# A nanobody against a GTP cyclohydrolase 1 type 2 homolog

The surface this nanobody covers is made of neighboring helices, a short stretch of strand and the loops around them, with charged and hydrophobic side chains close together. It belongs to the target, a GTP cyclohydrolase 1 type 2 homolog from Spirochaetaceae. All structures and binding outcomes here are computed predictions, not measurements.

Target sequence: MKLKELDKFLRDKLEIANFSFDASLNGIQIACSDKEIKKIGYAVDASLATIKKAAEAGCDMLFVHHGLFWGEPIAIRGPHYDRVKACLDNDMALYACHLPLDAHPVFGNNAQMAQCLGMKGYDMFSEYHGRMIGVKGKLPFPMSVEQVIRLLDFSDASGLRTLEFGKDLCESVGIVSGGAGNDVADAIADGLDLFITGEIYHQNFHEALENKINVIAGGHYQSETFGVKAVMRMVLGELGIEGEFISWPTAL

Starting nanobody: QVQLVESGGGLVQAGGSLRLSCAASGRSLHRYIVGWFRQAPGKEREIVGAIDWGGVFIYYADSVRGRVTISRDYAQNTVYLQMNSLKPEDTAVYYCAAFDPDTLSIKTITKGYDYWGQGTQVTVSS

The predicted pose of the binder on its target:
Amino acid sequence: MKLKELDKFLRDKLEIANFSFDASLNGIQIACSDKEIKKIGYAVDASLATIKKAAEAGCDMLFVHHGLFWGEPIAIRGPHYDRVKACLDNDMALYACHLPLDAHPVFGNNAQMAQCLGMKGYDMFSEYHGRMIGVKGKLPFPMSVEQVIRLLDFSDASGLRTLEFGKDLCESVGIVSGGAGNDVADAIADGLDLFITGEIYHQNFHEALENKINVIAGGHYQSETFGVKAVMRMVLGELGIEGEFISWPTAL
Amino acid sequence: QVQLVESGGGLVQAGGSLRLSCAASGRSLHRYIVGWFRQAPGKEREIVGAIDWGGVFIYYADSVRGRVTISRDYAQNTVYLQMNSLKPEDTAVYYCAAFDPDTLSIKTITKGYDYWGQGTQVTVSS
Repeated sequence: MKLKELDKFLRDKLEIANFSFDASLNGIQIACSDKEIKKIGYAVDASLATIKKAAEAGCDMLFVHHGLFWGEPIAIRGPHYDRVKACLDNDMALYACHLPLDAHPVFGNNAQMAQCLGMKGYDMFSEYHGRMIGVKGKLPFPMSVEQVIRLLDFSDASGLRTLEFGKDLCESVGIVSGGAGNDVADAIADGLDLFITGEIYHQNFHEALENKINVIAGGHYQSETFGVKAVMRMVLGELGIEGEFISWPTAL
Repeated sequence: QVQLVESGGGLVQAGGSLRLSCAASGRSLHRYIVGWFRQAPGKEREIVGAIDWGGVFIYYADSVRGRVTISRDYAQNTVYLQMNSLKPEDTAVYYCAAFDPDTLSIKTITKGYDYWGQGTQVTVSS
């Protein structure tokens, strides 16, 4: 399968067209030559390290949640030049999928975390620019904050932060990956026991305490590994294309 | 560390059915590919099939295709192997295995497993 055909498949599968408001230029950000895509690297972030690691692994494309091109023009110089040059020198495409991979009800970061917790069903949650990005629902049985952290494999995350101001055992949960600490307000409005995100901010402490809600911030990086790994599995299953997850944690 | 425990093995007559279970503890299986393997006396261990926990794909070995079904129960953190139309040749110790793929290919699905259960005996009499 060549890059153009793969792009068409991914745009359809991940519903990229529904997210024209996204600042990320979702899709092909850097092309490759007219060749077959035989191996895909998967990473949270496009950085010099992840690009070089994917090239060393023999990847024909790097699929990322956070790409190099966002709505504002940037000159290709300094570190940006180094990143673009590394892709071109290795004939490796760069493919980005940002908000569609948060919101997707199957492959999205938030849906994948819900599945990891064993949730049988979940609703859309937390509106951003007229689209629901997160998920909410009931845990399969009451769980402590510590049990949830273990199920999501957040115990090893150096960026892990918790606010345990609510119930000892949580039954309802809202999930928004990444830098969505302020969306705790949506979880409070819905009367949820637990809010799960990547990052929380200073003011979120008072809001969570005064409203007696539990918050888990598992790290921006850690909370956004789920989507790219789900895409890797889907692409192997549907297209037979080999994948490699490229790990480069930020501790944030 | 994920810990795997198989159950459901036993003696069954040819043409019969069994359902094997693989219960996991320690971690959610969500990030794992879970495989079923078997080893008959004097033979090498061979894959029966594998499932992505998230349900994105299921793989079956050609030798058992059409006679087995792999499924999962998210709430019980358990994977099942339903075997039908059993033959004496299906007599083996059956193992559940899991790995968290950094590299994902047909080769890694058939050989790349890090965590193994103790196995459960299946005996098919004629």

Numbering runs sequentially along each chain, not by an antibody scheme. Every replacement is in the binder, whose binding loops are CDR1, CDR2 and CDR3. Each design is built on the best design so far and compared with it.

## CDR1 and the neighboring loops

What does R31K/F57T do, given that binder Arg31 forms a salt bridge with target Asp153, and Phe57 in CDR2 lies against target Gly237?

Result: Predicted affinity is far lower, and no reliable pose emerges. Lysine keeps the positive charge, so losing the aromatic ring is the likelier cause, though the pair cannot settle that.

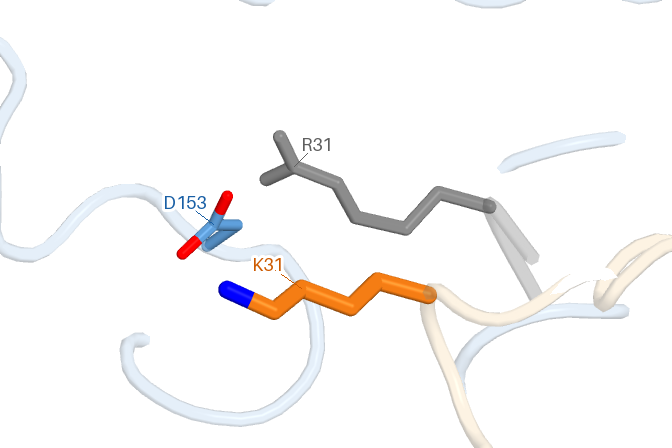
R31K beside target Asp153, with the old side chain gray, the new one orange and the target blue. Each close-up shows one of several predicted models, with close polar atoms joined by dashes; a bond that most other predictions lack is treated as absent in the text.

Binder His30 hydrogen-bonds to target Gln112 and nestles against Gln115, Cys116 and Phe226, while Pro101 in CDR3 grazes target Met232. How does H30I/P101G fare?

Result: It ranks far lower, with no dependable placement. Isoleucine cannot make histidine's side-chain hydrogen bonds, and glycine may loosen CDR3. Either could be responsible.

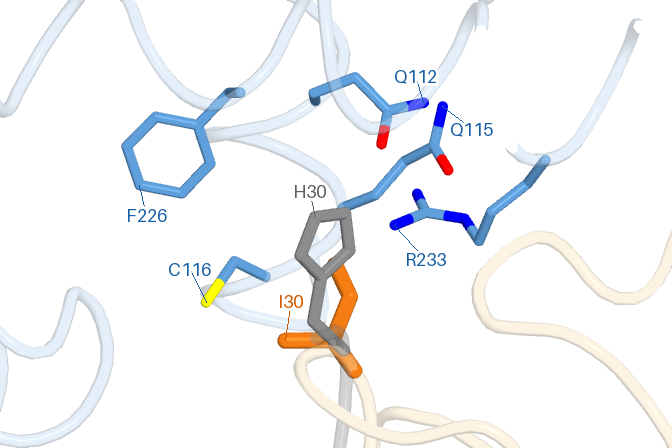
H30I overlaid on the earlier pose, among target Gln112, Gln115, Cys116 and Phe226.

What about S28Y/R31G, where binder Ser28 hydrogen-bonds to the backbone of target Cys116 and binder Arg31 pairs with target Asp153?

Result: Predicted affinity is about the same, so the starting design stays. Tyr28 rests against target Leu151, and the Gly31 backbone hydrogen-bonds to target Arg233. These contacts may offset the lost ones.

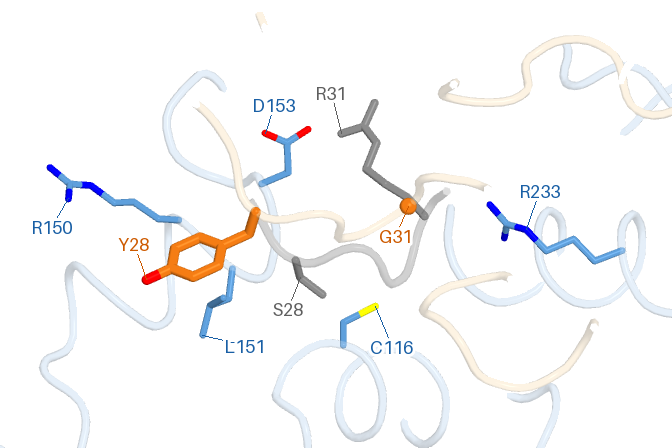
S28Y/R31G with target Cys116, Leu151, Asp153 and Arg233.

## CDR3 along the strand

Binder Asp102 meets target Phe245 through a hydrogen bond between their backbones. What follows from D102Y?

Result: The replacement is predicted to diminish binding sharply, and the pose becomes uncertain. Even a backbone contact can depend on its side chain, and tyrosine may be too bulky here.

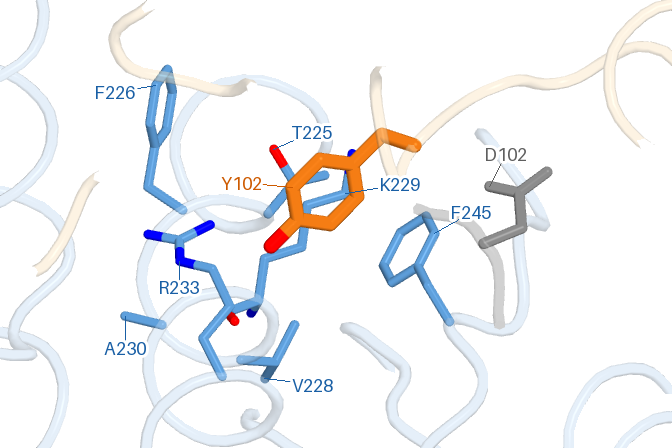
D102Y overlaid on the earlier pose, near target Phe226, Lys229 and Phe245.

Binder Thr103 leans on target Glu242. Its neighbor Leu104 sits against target Met232, Arg233 and Leu236 and shares a backbone hydrogen bond with Gly243. How does T103S/L104I compare?

Result: It ranks about level and is not kept. Ile104 preserves leucine's contacts, probably because it is similarly sized and hydrophobic. Ser103 only brushes target Gly243 and Glu244, while binder His30 gains a hydrogen bond to the backbone of target Leu151.

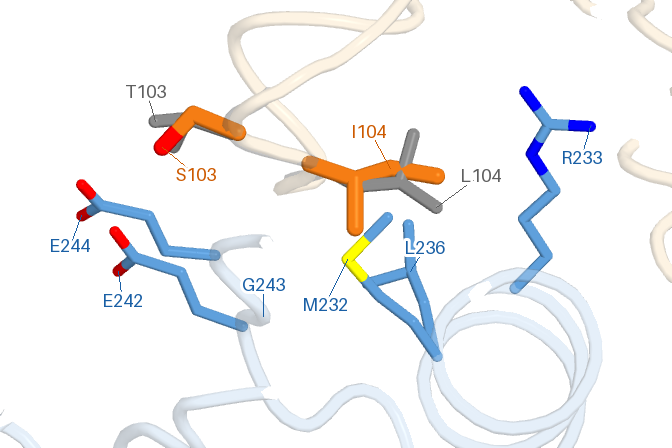
T103S/L104I with target Met232, Arg233, Leu236, Glu242 and Gly243.

## The helical face and its flanking loops

Val56 in CDR2 fits against target Phe107, Arg233 and Met234, and binder Thr103 contacts target Glu242. What happens with V56W/T103N?

Result: This design is expected to reduce affinity greatly, and it has no trustworthy pose. Tryptophan may overfill the space valine occupies, although Asn103 could contribute.

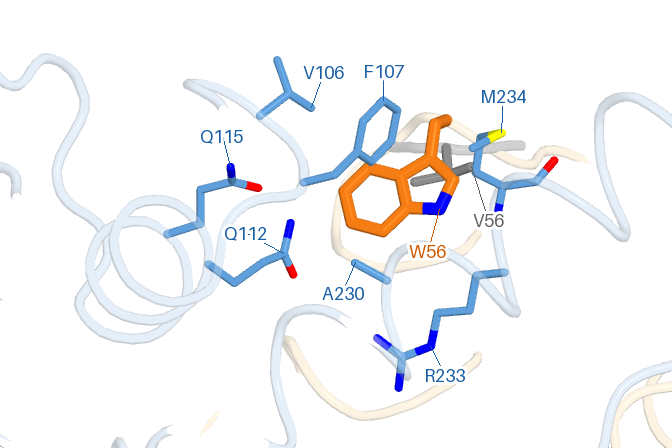
V56W among target Phe107, Arg233 and Met234.

Where does R27N/F57N land, given that Arg27 in CDR1 forms salt bridges with target Asp153 and Asp156, and binder Phe57 covers target Gly237?

Result: It ranks much lower and cannot be placed reliably. Asparagine supplies neither a charge for the acidic loop nor a broad hydrophobic face for the helix, and either loss might matter.

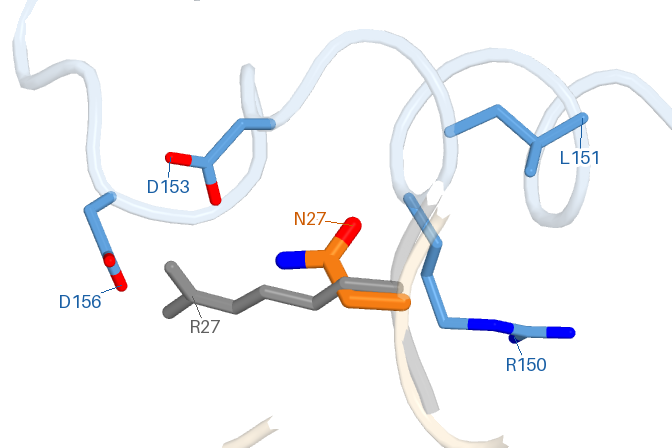
R27N overlaid on the earlier pose, near target Asp153 and Asp156.

Ile33 in CDR1 makes only glancing contact with target Arg233. What does I33E bring?

Result: Predicted affinity is much lower, with no settled pose. Glutamate could in principle pair with arginine, but this position may need a hydrophobic side chain to support the binder's loops. The light contact alone does not explain the drop.

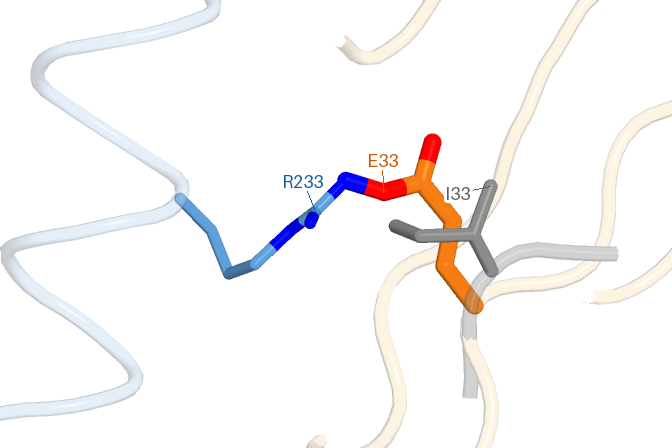
I33E beside target Arg233.

And I33M/G54R, where binder Ile33 skims target Arg233 and Gly54 in CDR2 skims target Gln115?

Result: The pair is predicted to diminish binding severely, leaving the pose unresolved. Methionine may lack a needed branched shape, or arginine may crowd a spot suited to glycine.

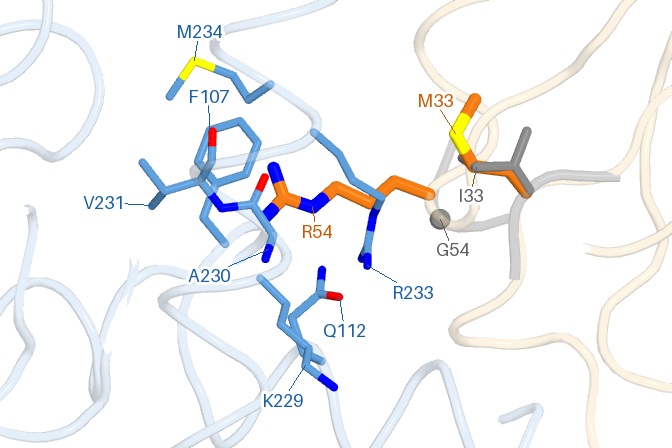
I33M/G54R overlaid on the earlier pose, with target Phe107, Gln112 and Arg233.

In the starting design, still the best so far, Arg31 pairs with target Asp153, and Gly55 in CDR2 has no steady target contact. What comes of R31K/G55D?

Result: Predicted affinity is higher, and this becomes the best design so far. Lys31 keeps the salt bridge and also lies snugly against target Asp153, while Asp55 just reaches target Gln115. Neither replacement earns the credit alone, but tolerance of lysine here points to F57T in the earlier R31K/F57T loss.

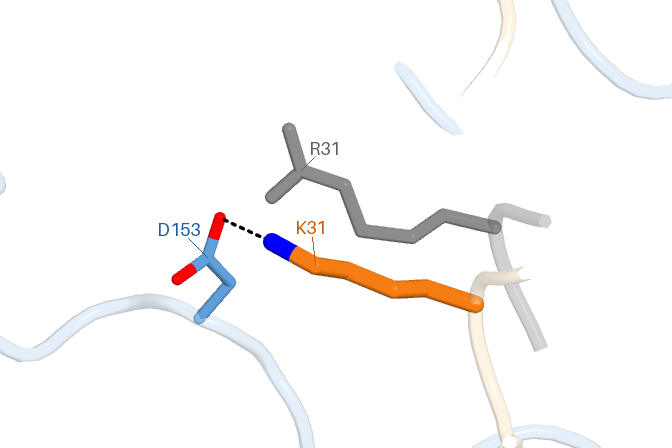
R31K next to target Asp153.

Binder Ser28 now makes only faint contact with target Leu151. What is the effect of S28G?

Result: It is predicted to boost binding and is carried forward. Gly28 forms a backbone-to-backbone hydrogen bond with target Arg150, perhaps because glycine lets the loop turn toward that helix.

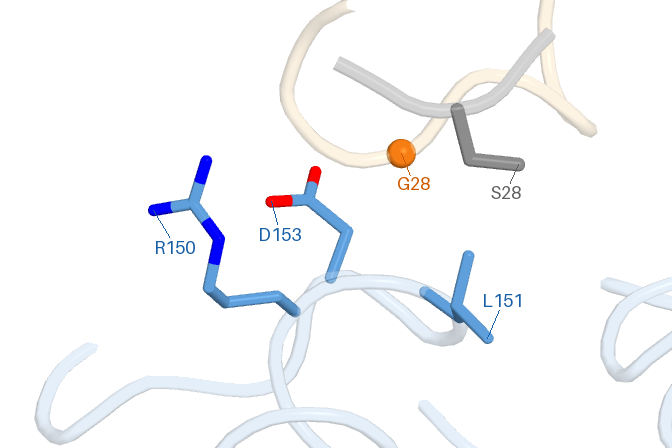
S28G near target Arg150, Leu151 and Asp153, with the old binder overlaid on the new pose.

## The strand, the adjoining helix and the acidic loop

Binder Asp102 still shares its backbone hydrogen bond with target Phe245. How does D102T do?

Result: Predicted affinity is essentially unchanged, and Asp102 stays. Thr102 keeps the backbone bond, while binder Arg27 gains a hydrogen bond to target Ser155 and a salt bridge with Asp156. Taken with D102Y, this suggests that size matters more than charge here.

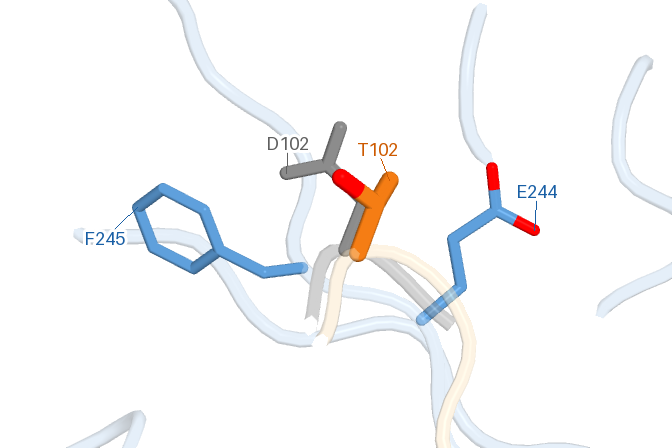
D102T alongside target Glu244 and Phe245.

Asp52 in CDR2 forms a salt bridge with target Arg233, and binder Phe57 now spans target Arg233, Leu236 and Gly237. What should we expect of D52N/F57I?

Result: It ranks far lower, without a credible pose. Neutralizing Asp52 would remove the salt bridge, and isoleucine lacks the flat ring that can lie over a helix glycine. Both are plausible causes.

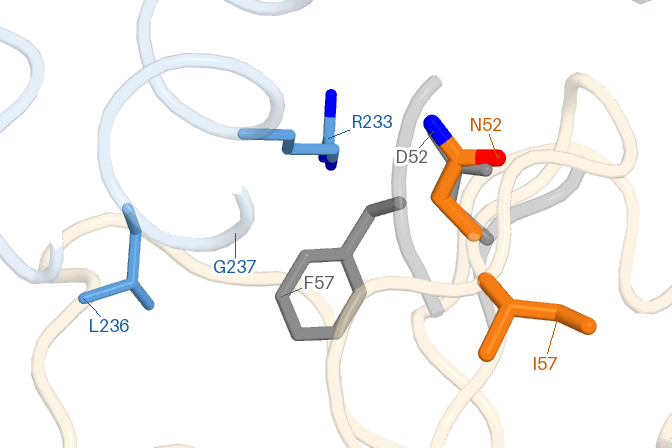
D52N/F57I with target Arg233, Leu236 and Gly237.

In CDR3, Asp100 lightly touches target Lys229, and Pro101 does the same with target Met232. What does D100L/P101A change?

Result: The pair is expected to enhance affinity and joins the best design so far. Leu100 has no steady target contact, and Ala101 still only grazes target Met232. Binder Gly28 loses its bond to target Arg150, and binder Thr103 its contact with target Glu242. The contacts do not explain the gain.

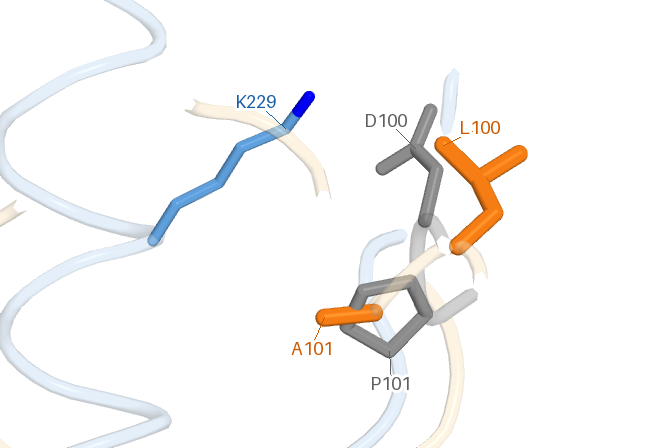
D100L/P101A near target Lys229.

Binder Lys31 lies against target Asp153 in a salt bridge, while Ile58 in CDR2 makes no lasting target contact. Where does K31R/I58T rank?

Result: It ranks about the same and is set aside. Arg31 retains the salt bridge and Thr58 finds no steady partner, suggesting that either positive residue can serve at position 31.

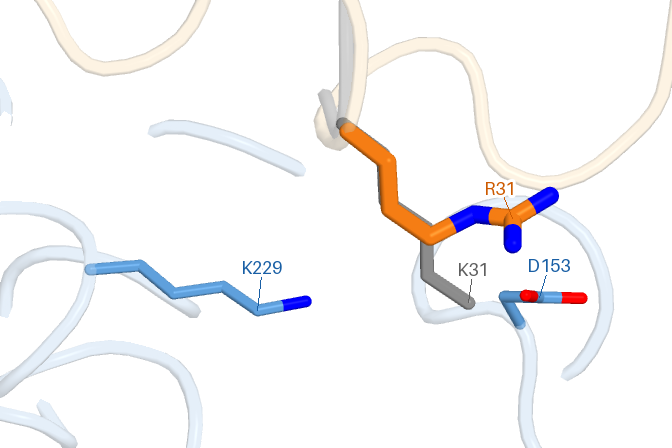
K31R with target Asp153 and Lys229.

## The whole interface

The best design overall carries S28G/R31K/G55D/D100L/P101A. It ranks far higher than the start, and its interface is predicted with confidence.

Final sequence: QVQLVESGGGLVQAGGSLRLSCAASGRGLHKYIVGWFRQAPGKEREIVGAIDWGDVFIYYADSVRGRVTISRDYAQNTVYLQMNSLKPEDTAVYYCAAFLADTLSIKTITKGYDYWGQGTQVTVSS

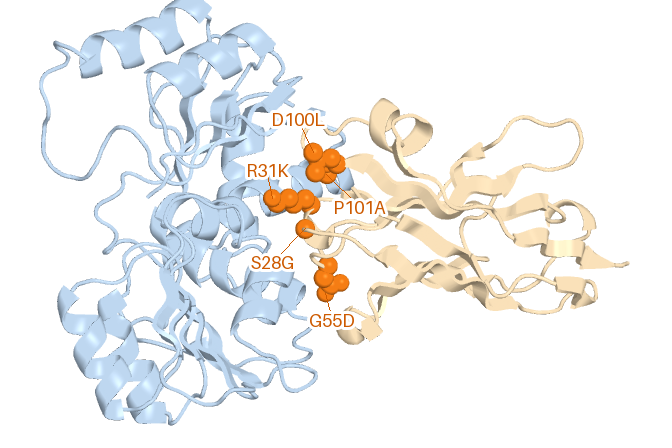
The final complex, with the target pale blue, the binder pale orange and side chains that differ from the start as orange spheres.

What does this target want from a binder? Around target Arg233, the predictions favor an acidic partner, binder Asp52, amid hydrophobic side chains: a compact Val56, an aromatic Phe57, and leucine or isoleucine at 104. Every design lacking Phe57 ranks far lower, though each also carries a second replacement.

Along the strand, they favor backbone hydrogen bonds from binder positions 102 and 104 to target Phe245 and Gly243, with a small side chain such as aspartate or threonine at 102. In CDR1, they favor Arg27 and lysine or arginine at 31 facing target Asp153, although Gly31 is tolerated alongside Tyr28. Binder His30 ends up against target Cys116, Leu152 and Phe226. Glycine at binder position 28 is the only gain isolated to one replacement; R31K/G55D and D100L/P101A are supported only as pairs.

The predictions disfavor tyrosine at binder position 102 and glutamate at 33. On the weaker evidence of paired replacements, they also argue against bulky residues at 54 and 56, and against giving up the binder's Arg27, His30, Asp52 or Phe57.